The target was a transcriptional regulator from Actinomycetes, possibly a single domain of it.

Target sequence: MKPQTAAKKLNIYLPATPQEFQDSTVSHDEFVALQSDPPQWLQDLRREGPHPRPEVARKLGITITALKANDMDKPLTTADIKALLENQPEWLRSARSSLAENRPGAGTDES

Starting antibody Fv, with each chain numbered sequentially: VH: QITLKESGPTLVKPTQTLTLTCTVSGFSVESKYVHWIRQPPGKALEWLGVIRGKGRKAYNAAFMSRLTITKDNSKNQVVLTMNNMDPVDTATYYCARNYFGRGVLAYWGQGTLVTVSS VL: DIQMTQSPSSLSASVGDRVTITCKASQDISKRLAWYQQKPGKAPKLLIYDASSRATGVPDRFSGSGYGTDFTFTISSLQPEDIATYFCQQSLSSPLTFGQGTKLEIK

Co-folded model of the target and the binder:
């Protein structure tokens, strides 16, 4: 698979990976090995970021559409996300509330 | 199965140019890094350089003035050229591939001994 | 360049003995260290990477440890087929550099 596809499947931000990862095609066996015995760079990247857009949205509790609408469609670290959640700007409060309101009743929530 | 094999002359005269070919199978030279390493008899391994899938190269500064690494994607080969050979360059020459994502050399050719003498 | 210094340069031991080889880096390399086995006339074989991870198919008797500048390679119970030269390699930065090797012989 192409490195773009492998990064997507791993939920990692491709530009922050080692150059070898970005320059190489990833075989099925190599992908399985990365998953089952992750190297330190992969462990660190998953923990600290910078994170890809879907992971940023998930960690902030908002949609990707809300990220785009507020010009936050960019790779954020875990520290950046924590800072935003601790001192939430108005757009983030609104976006988080909007996602919660789209869950009709407890018995039909998105979980 | 991943394999690498070095080929070329085993005897070179001083001042001549050495050309070695690494033929690989089980992967594409477009997709993985290929390194050249040498070992003088009874001495430590010396890293010479690497060529990357898109053709970018890095050389050991000690050899950079006389070392060229190229590749031929159609033949799945990597070529080492070293100018102005000297008897101290007598060594076994290896090509090797990295262990993907780990930065270490997991796949080695059998090596070829190159003797530099008059 | 990062220099790698091994100790001892040669070692003689009996079958069943525990063998320990050390490697020192000239600067902090975190855990970016590999160990190779090289039998006479053969290419090096990767045994250990990232200081302590065994490569596929490597017997459990081979192990490694360390972080920073000081690293240890151990054979827990020496076997006759373990006659070889062993060397470390730093994988932190170019140029990749290797220890001078430890020649292991069986008594």
């Amino acid at each position: 698979m192409k490195p773009q596809t492998a990064a997507k499947k791993l939920n990692i931000y491709l530009p922050a990976t080692p150059q070898e990862f970005q320059d190489s095609t990833v075989s099925h066996d190599e992908f399985v090995a990365l998953q089952s015995d992750p190297p330190q760079w992969l462990q660190d990247l998953r923990r600290e970021g910078p994170h890809p857009r879907p992971e940023v949205a998930r960690k902030l509790g908002i949609t990707i559409t809300a990220l785009k609408a507020n010009d936050m469609d960019k790779p954020l670290t875990t520290a950046d996300i924590k800072a935003l959640l601790e001192n939430q700007p108005e757009w983030l409060r609104s976006a988080r509330s909007s996602l919660a309101e789209n869950r009709p009743g407890a018995g039909t929530d998105e979980s | 199965q991943i394999t690498l094999k070095e080929s070329g002359p085993t005897l070179v005269k001083p001042t001549q140019t050495l050309t070695l070919t690494c033929t690989v199978s089980g992967f594409s030279v477009e997709s993985k890094y290929v390194h050249w390493i040498r070992q003088p008899p009874g001495k430590a391994l010396e890293w010479l350089g690497v060529i990357r899938g898109k053709g970018r190269k890095a050389y050991n500064a000690a050899f950079m003035s006389r070392l060229t690494i190229t590749k031929d994607n159609s033949k799945n080969q990597v070529v080492l050229t070293m100018n102005n050979m000297d008897p101290v360059d007598t060594a076994t020459y290896y090509c090797a591939r990295n262990y993907f994502g780990r930065g270490v050399l997991a796949y080695w050719g059998q090596g070829t001994l190159v003797t530099v003498s008059s | 360049d990062i220099q790698m210094t091994q100790s001892p340069s040669s070692l003689s031991a009996s079958v069943g003995d525990r063998v320990t080889i050390t490697c020192k880096a000239s600067q902090d390399i975190s855990k970016r260290l590999a160990w190779y086995q090289q039998k006479p006339g053969k290419a090096p074989k990767l045994l250990i990477y990232d200081a302590s991870s065994r490569a596929t198919g490597v017997p459990d008797r081979f192990s490694g440890s360390g972080y920073g500048t000081d690293f240890t390679f151990t054979i827990s119970s020496l076997q006759p087929e373990d006659i070889a030269t062993y060397f470390c390699q730093q994988s932190l930065s170019s140029p990749l550099t290797f220890g001078q090797g430890t020649k292991l012989e069986i008594k």

Nothing here was measured: all structures and effects on binding are computed predictions.

## Mutant 1: heavy S31H and R102K

Heavy S31H in CDR-H1 and heavy R102K in CDR-H3 were together predicted to diminish binding. Neither the starting design nor the mutant could be placed reliably on the target, so contacts offered no explanation. The starting design remained the baseline.

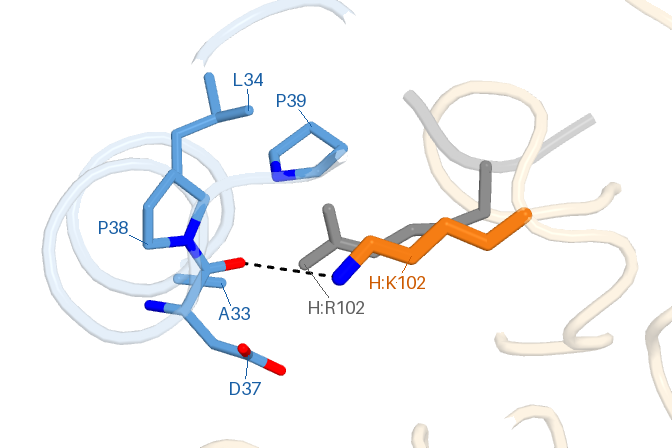
Heavy R102K with target Ala33, Leu34, Asp37, Pro38 and Pro39; close-ups show the old side chain in gray, the new in orange and target residues in blue. These views use one predicted model apiece and draw its polar contacts as dashes; the discussion ignores those that don't recur across predictions.

## Mutant 2: heavy G53A and light S53R

Pairing heavy G53A in CDR-H2 with light S53R in CDR-L2 was predicted to boost binding. A defined binding mode emerged, with heavy Ala53 resting against target Asp23 and light Arg53 forming a salt bridge with target Asp37. A positive charge plausibly suited this acidic surface, although neither substitution was tested alone. Both were carried into the new baseline.

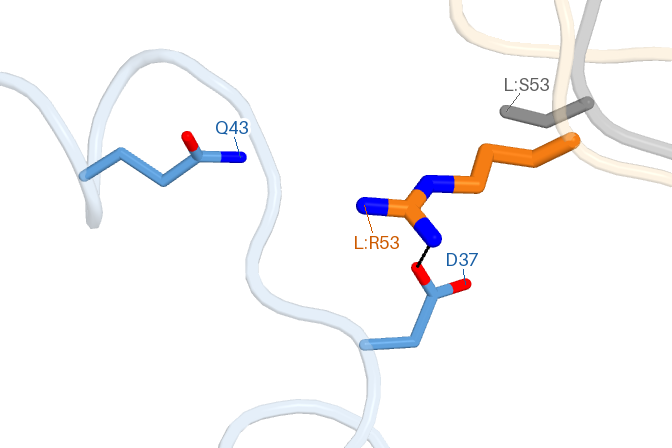
Light S53R with target Asp37 and Gln43.

## Mutant 3: heavy K32R and light R53S

Heavy K32R in CDR-H1, combined with the reversion light R53S, was predicted to diminish binding sharply. In the baseline, heavy Lys32 made a salt bridge with target Glu30 and a hydrogen bond to the backbone of target Thr25. The mutant reshaped that side chain, removed the light-chain arginine that paired with target Asp37, and had no reliable placement. Either change could have been responsible.

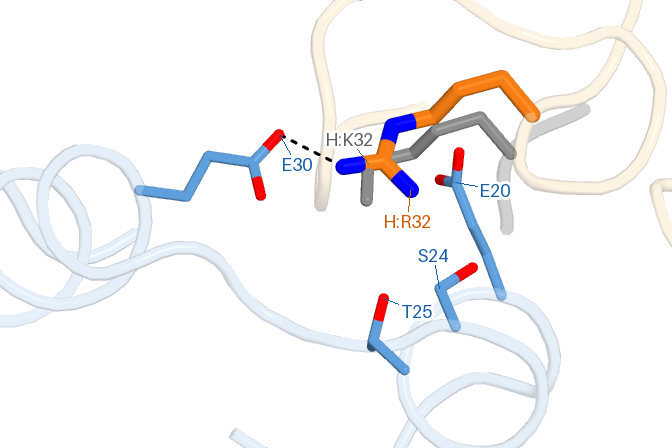
Heavy K32R with target Glu20, Ser24, Thr25 and Glu30.

## Mutant 4: light R32Y

The CDR-L1 substitution light R32Y was predicted to diminish binding greatly. Light Arg32 had no persistent target contact, yet with tyrosine the binding mode became uncertain. Direct contacts did not explain this; a loss of general attraction to the acidic site was one possibility.

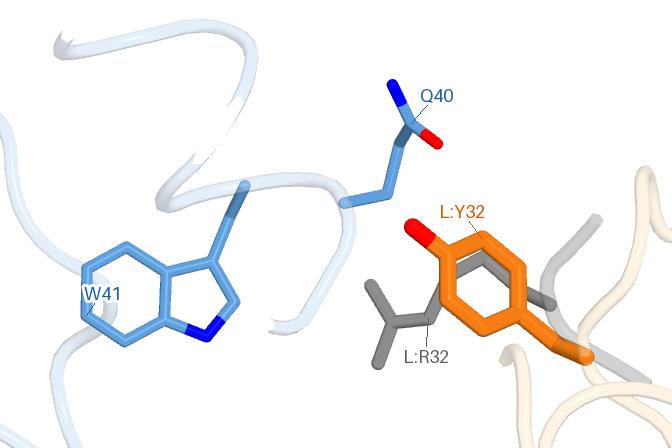
Light R32Y with target Gln40 and Trp41.

## Mutant 5: light D50V

In CDR-L2, light D50V was predicted to diminish binding. Light Asp50 had only grazed target Pro39 and Gln40, and valine made no lasting contact. Such faint contacts explained little, but removing a negative charge was evidently not enough to help against this acidic site.

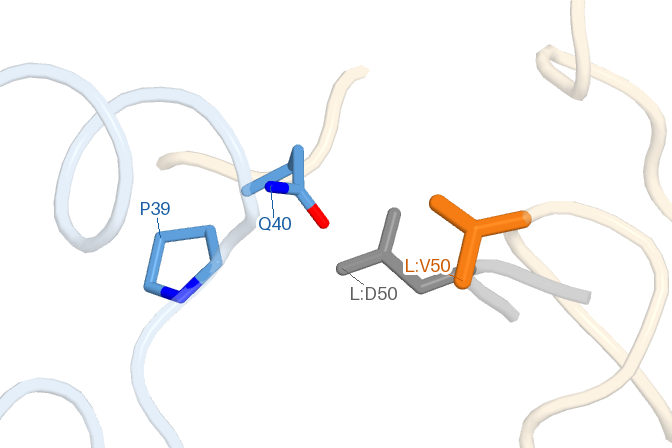
Light D50V with target Pro39 and Gln40.

## Mutant 6: heavy Y33S

Heavy Y33S in CDR-H1 was predicted to leave binding essentially unchanged. The tyrosine had lain against target Glu20 and Asp23, hydrogen bonding to Asp23 and to the Glu20 backbone, whereas serine only brushed Glu20. Meanwhile, heavy Arg56 gained contact with target Gln19, and heavy Arg102 gained a salt bridge with target Asp37. These gains may have offset the loss. The baseline kept its tyrosine.

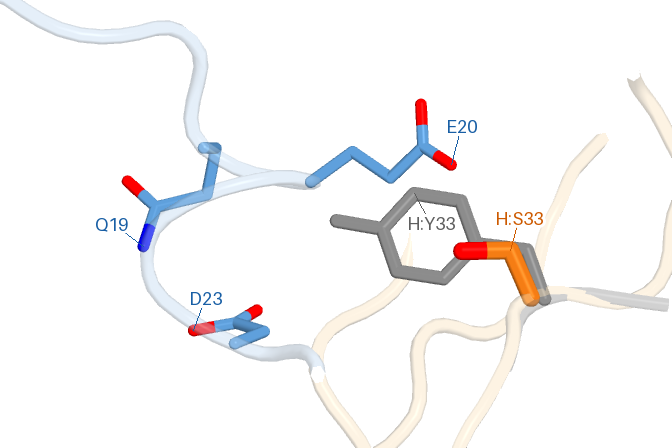
Heavy Y33S with target Gln19, Glu20 and Asp23.

## Mutant 7: heavy Y99N and R102M

Two CDR-H3 substitutions, heavy Y99N and R102M, were predicted to diminish binding severely. Heavy Tyr99 had lightly touched target Glu20 and Ala33, while heavy Arg102 had hydrogen bonded to the backbone of target Asp37 and leaned on Pro39. The mutant could not be positioned with confidence. Methionine lacks arginine's charge and hydrogen-bond donors, which may have mattered, but its effect could not be separated from the loss of the aromatic ring.

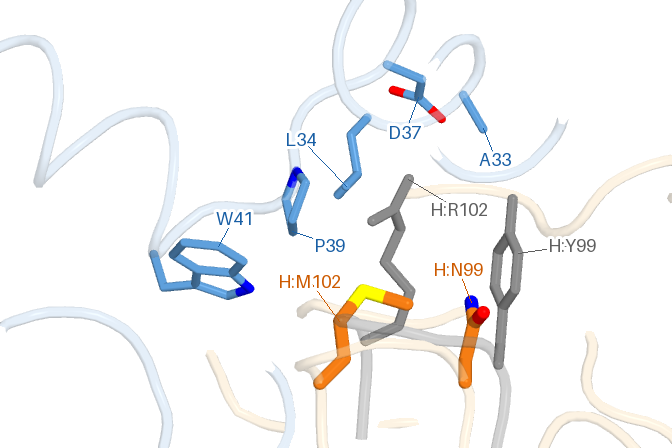
Heavy R102M and Y99N with target Ala33, Leu34, Asp37, Pro39 and Trp41.

## Mutant 8: heavy Y33K and light R53H

The mutant carrying heavy Y33K and light R53H was predicted to diminish binding. Heavy Lys33 traded the tyrosine's hydrogen bonds for a salt bridge with target Glu20. Light His53 still lay against target Asp37 but lost the salt bridge, while heavy Arg102 gained one to that residue. The new charge pairs apparently did not make up for the losses, although each substitution's share was unknown.

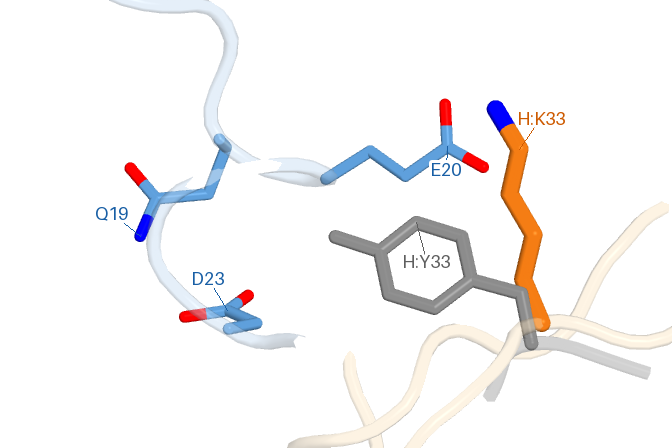
Heavy Y33K with target Gln19, Glu20 and Asp23.

## Mutant 9: heavy S31T and light R53F

Together, heavy S31T and light R53F were predicted to diminish binding greatly. The backbone of heavy Ser31 had hydrogen bonded to target Ser24, and light Arg53 had paired with target Asp37; the mutant had no dependable binding mode. Phenylalanine cannot form a salt bridge. Mutants 3, 8 and 9 all lost light Arg53 and all fared worse, suggesting that it mattered, though each carried a second substitution.

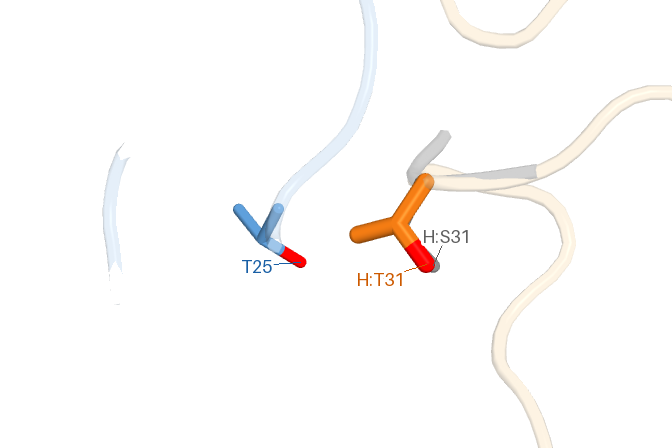
Heavy S31T with target Thr25.

## Mutant 10: heavy Y33G

Heavy Y33G was predicted to boost binding. Glycine kept none of the tyrosine's contacts with target Glu20 and Asp23, but the surrounding contacts shifted. Heavy Ser31 exchanged its hydrogen bond to target Ser24 for bonds to Thr25, including a backbone-to-backbone link. Heavy Arg52 settled against target Asp23 as heavy Ala53 lost that contact.

Removing the side chain entirely may have let the loops seat more favorably, a benefit that serine had not delivered. The substitution joined the baseline.

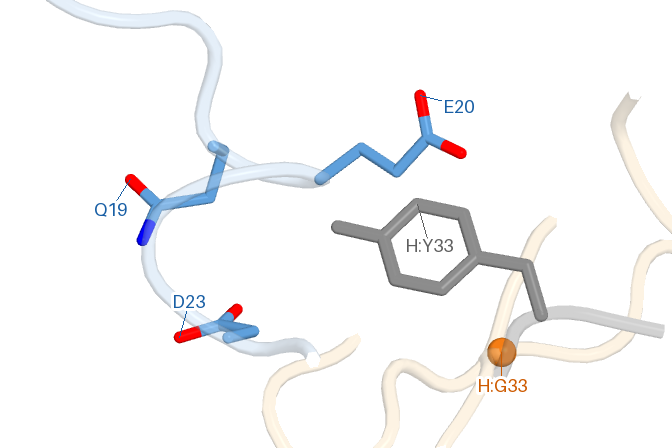
Heavy Y33G with target Gln19, Glu20 and Asp23.

## Mutant 11: light R32Y

On the updated baseline, light R32Y was predicted to diminish binding. This time the tyrosine lay against target Gln40 and Trp41 and hydrogen bonded to Asp44, whereas the arginine had held no stable contact. The added contacts thus did not account for the outcome. As in mutant 4, the positive charge may have been worth more than the ring.

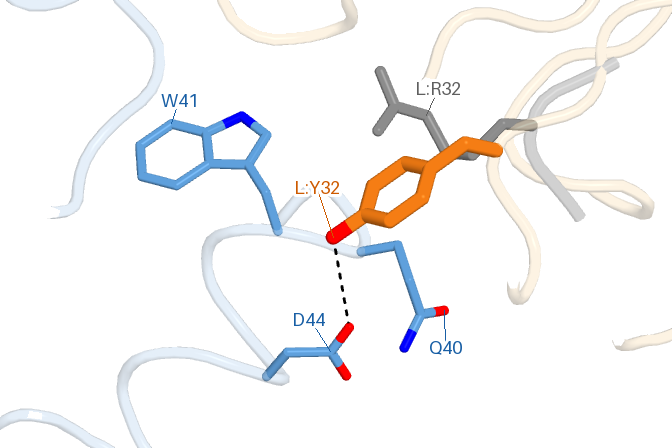
Light R32Y with target Gln40, Trp41 and Asp44.

## Mutant 12: heavy K32L

Heavy K32L was predicted to diminish binding sharply. Heavy Lys32 had rested on target Ser24, hydrogen bonded to the Thr25 backbone and formed a salt bridge with Glu30. Leucine offers hydrocarbon bulk but neither polar interaction, which probably explained why no reliable complex was modelled.

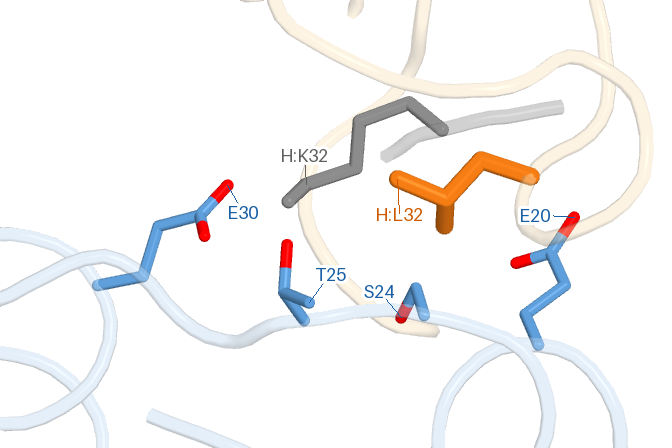
Heavy K32L with target Glu20, Ser24, Thr25 and Glu30.

## Mutant 13: heavy K32E and R102E

The double charge reversal heavy K32E and R102E was predicted to diminish binding severely. It put carboxylates where lysine had met target Glu30 and where arginine had met target Asp37 and Pro39, and the binding mode became uncertain. Repulsion was a likely cause, though the two effects were not separated.

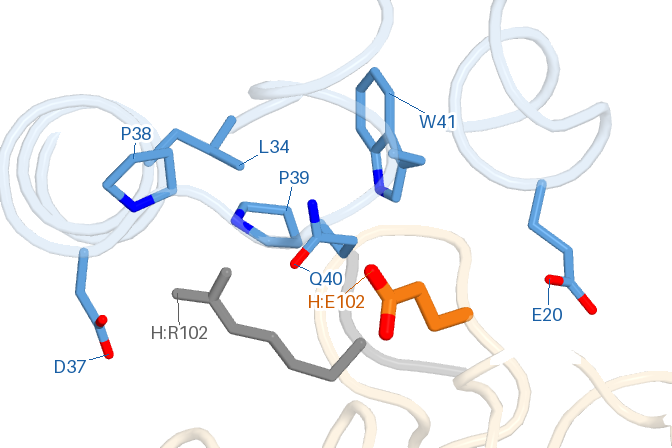
Heavy R102E with target Glu20, Leu34, Asp37, Pro38, Pro39, Gln40 and Trp41.

## Mutant 14: heavy K32Y

The single substitution heavy K32Y was predicted to diminish binding greatly. The lysine's contacts with target Ser24, Thr25 and Glu30 gave way to an uncertain placement. Tyrosine can donate a hydrogen bond but is bulky and neutral. Taken with the leucine result, this suggested a need for a slender, positively charged side chain.

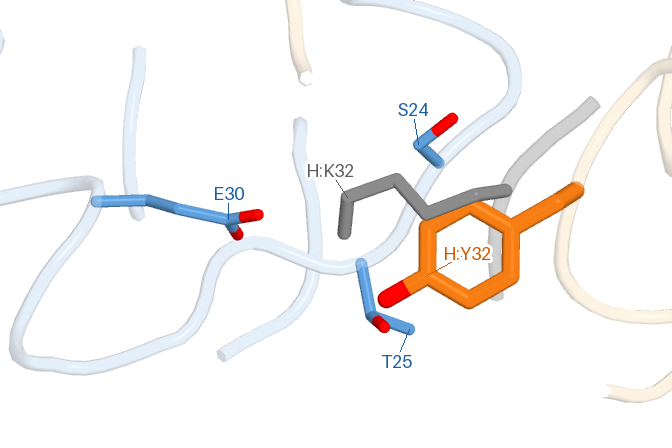
Heavy K32Y with target Ser24, Thr25 and Glu30.

## Mutant 15: heavy G103P

In CDR-H3, heavy G103P was predicted to boost binding. Glycine had only skimmed target Glu20, and proline made no consistent contact itself. However, neighboring heavy Arg102 gained a salt bridge with target Asp37 and a hydrogen bond to the Pro38 backbone. Heavy Ala53 returned to target Asp23, while heavy Asn98 lost contact with target Glu20. Proline restricts the backbone and may have held the loop in a shape that presented its arginine better. The substitution was kept.

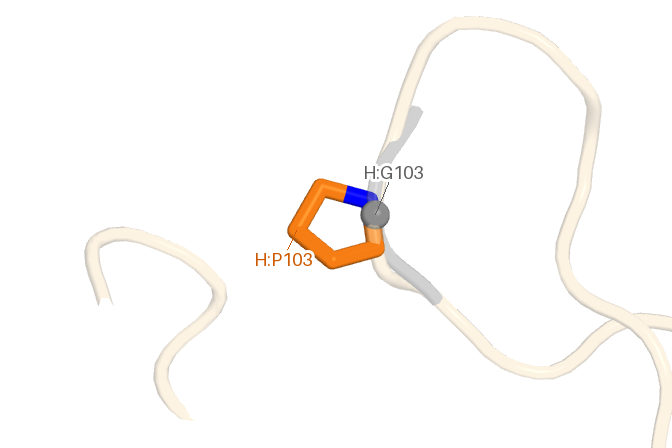
Heavy G103P, with no target residue close enough to be drawn.

## The resulting design

Mutant 15 was the best design overall, carrying heavy Y33G, G53A and G103P and light S53R. Together these were predicted to boost binding greatly over the start, although the modelled interface was only moderately confident.

Final sequence: VH: QITLKESGPTLVKPTQTLTLTCTVSGFSVESKGVHWIRQPPGKALEWLGVIRAKGRKAYNAAFMSRLTITKDNSKNQVVLTMNNMDPVDTATYYCARNYFGRPVLAYWGQGTLVTVSS VL: DIQMTQSPSSLSASVGDRVTITCKASQDISKRLAWYQQKPGKAPKLLIYDASRRATGVPDRFSGSGYGTDFTFTISSLQPEDIATYFCQQSLSSPLTFGQGTKLEIK

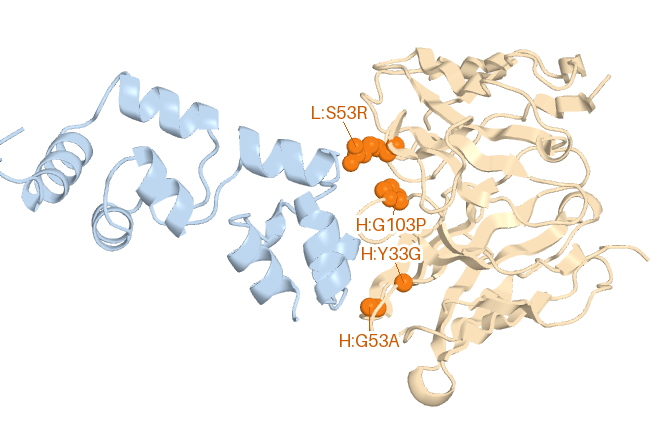
The whole final complex, with the target in pale blue, the binder in pale orange and side chains that differ from the start as orange spheres.

## What the target wanted from a binder

The predictions favored positive side chains facing the target's acidic residues. Heavy Lys32 had the clearest support and, with heavy Arg97, paired with target Glu30. Heavy Arg102 and light Arg53 paired with target Asp37, which light Tyr49 also hydrogen bonded. In the final model, light Arg32 formed a salt bridge with target Asp44. Heavy Arg52, Ala53, Lys54 and Arg56 gathered around target Asp23, with Arg56 supplying the salt bridge.

Among the uncharged residues, heavy Ser31 hydrogen bonded to target Thr25, and the backbone of heavy Gly101 to target Glu20 and Trp41. The ring of heavy Phe100, which was never varied, covered a patch including target Phe21, Val26 and Leu34. The predictions also favored glycine at heavy 33 and proline at heavy 103, probably for their effects on loop shape.

They disfavored neutral replacements for heavy Lys32, tyrosine at light 32 and valine at light 50. Every mutant that replaced heavy Arg102 or light Arg53 also fared worse, always alongside another substitution. Extra contacts alone did not ensure better predicted binding, which came with keeping the positive charges and adjusting the loops around them.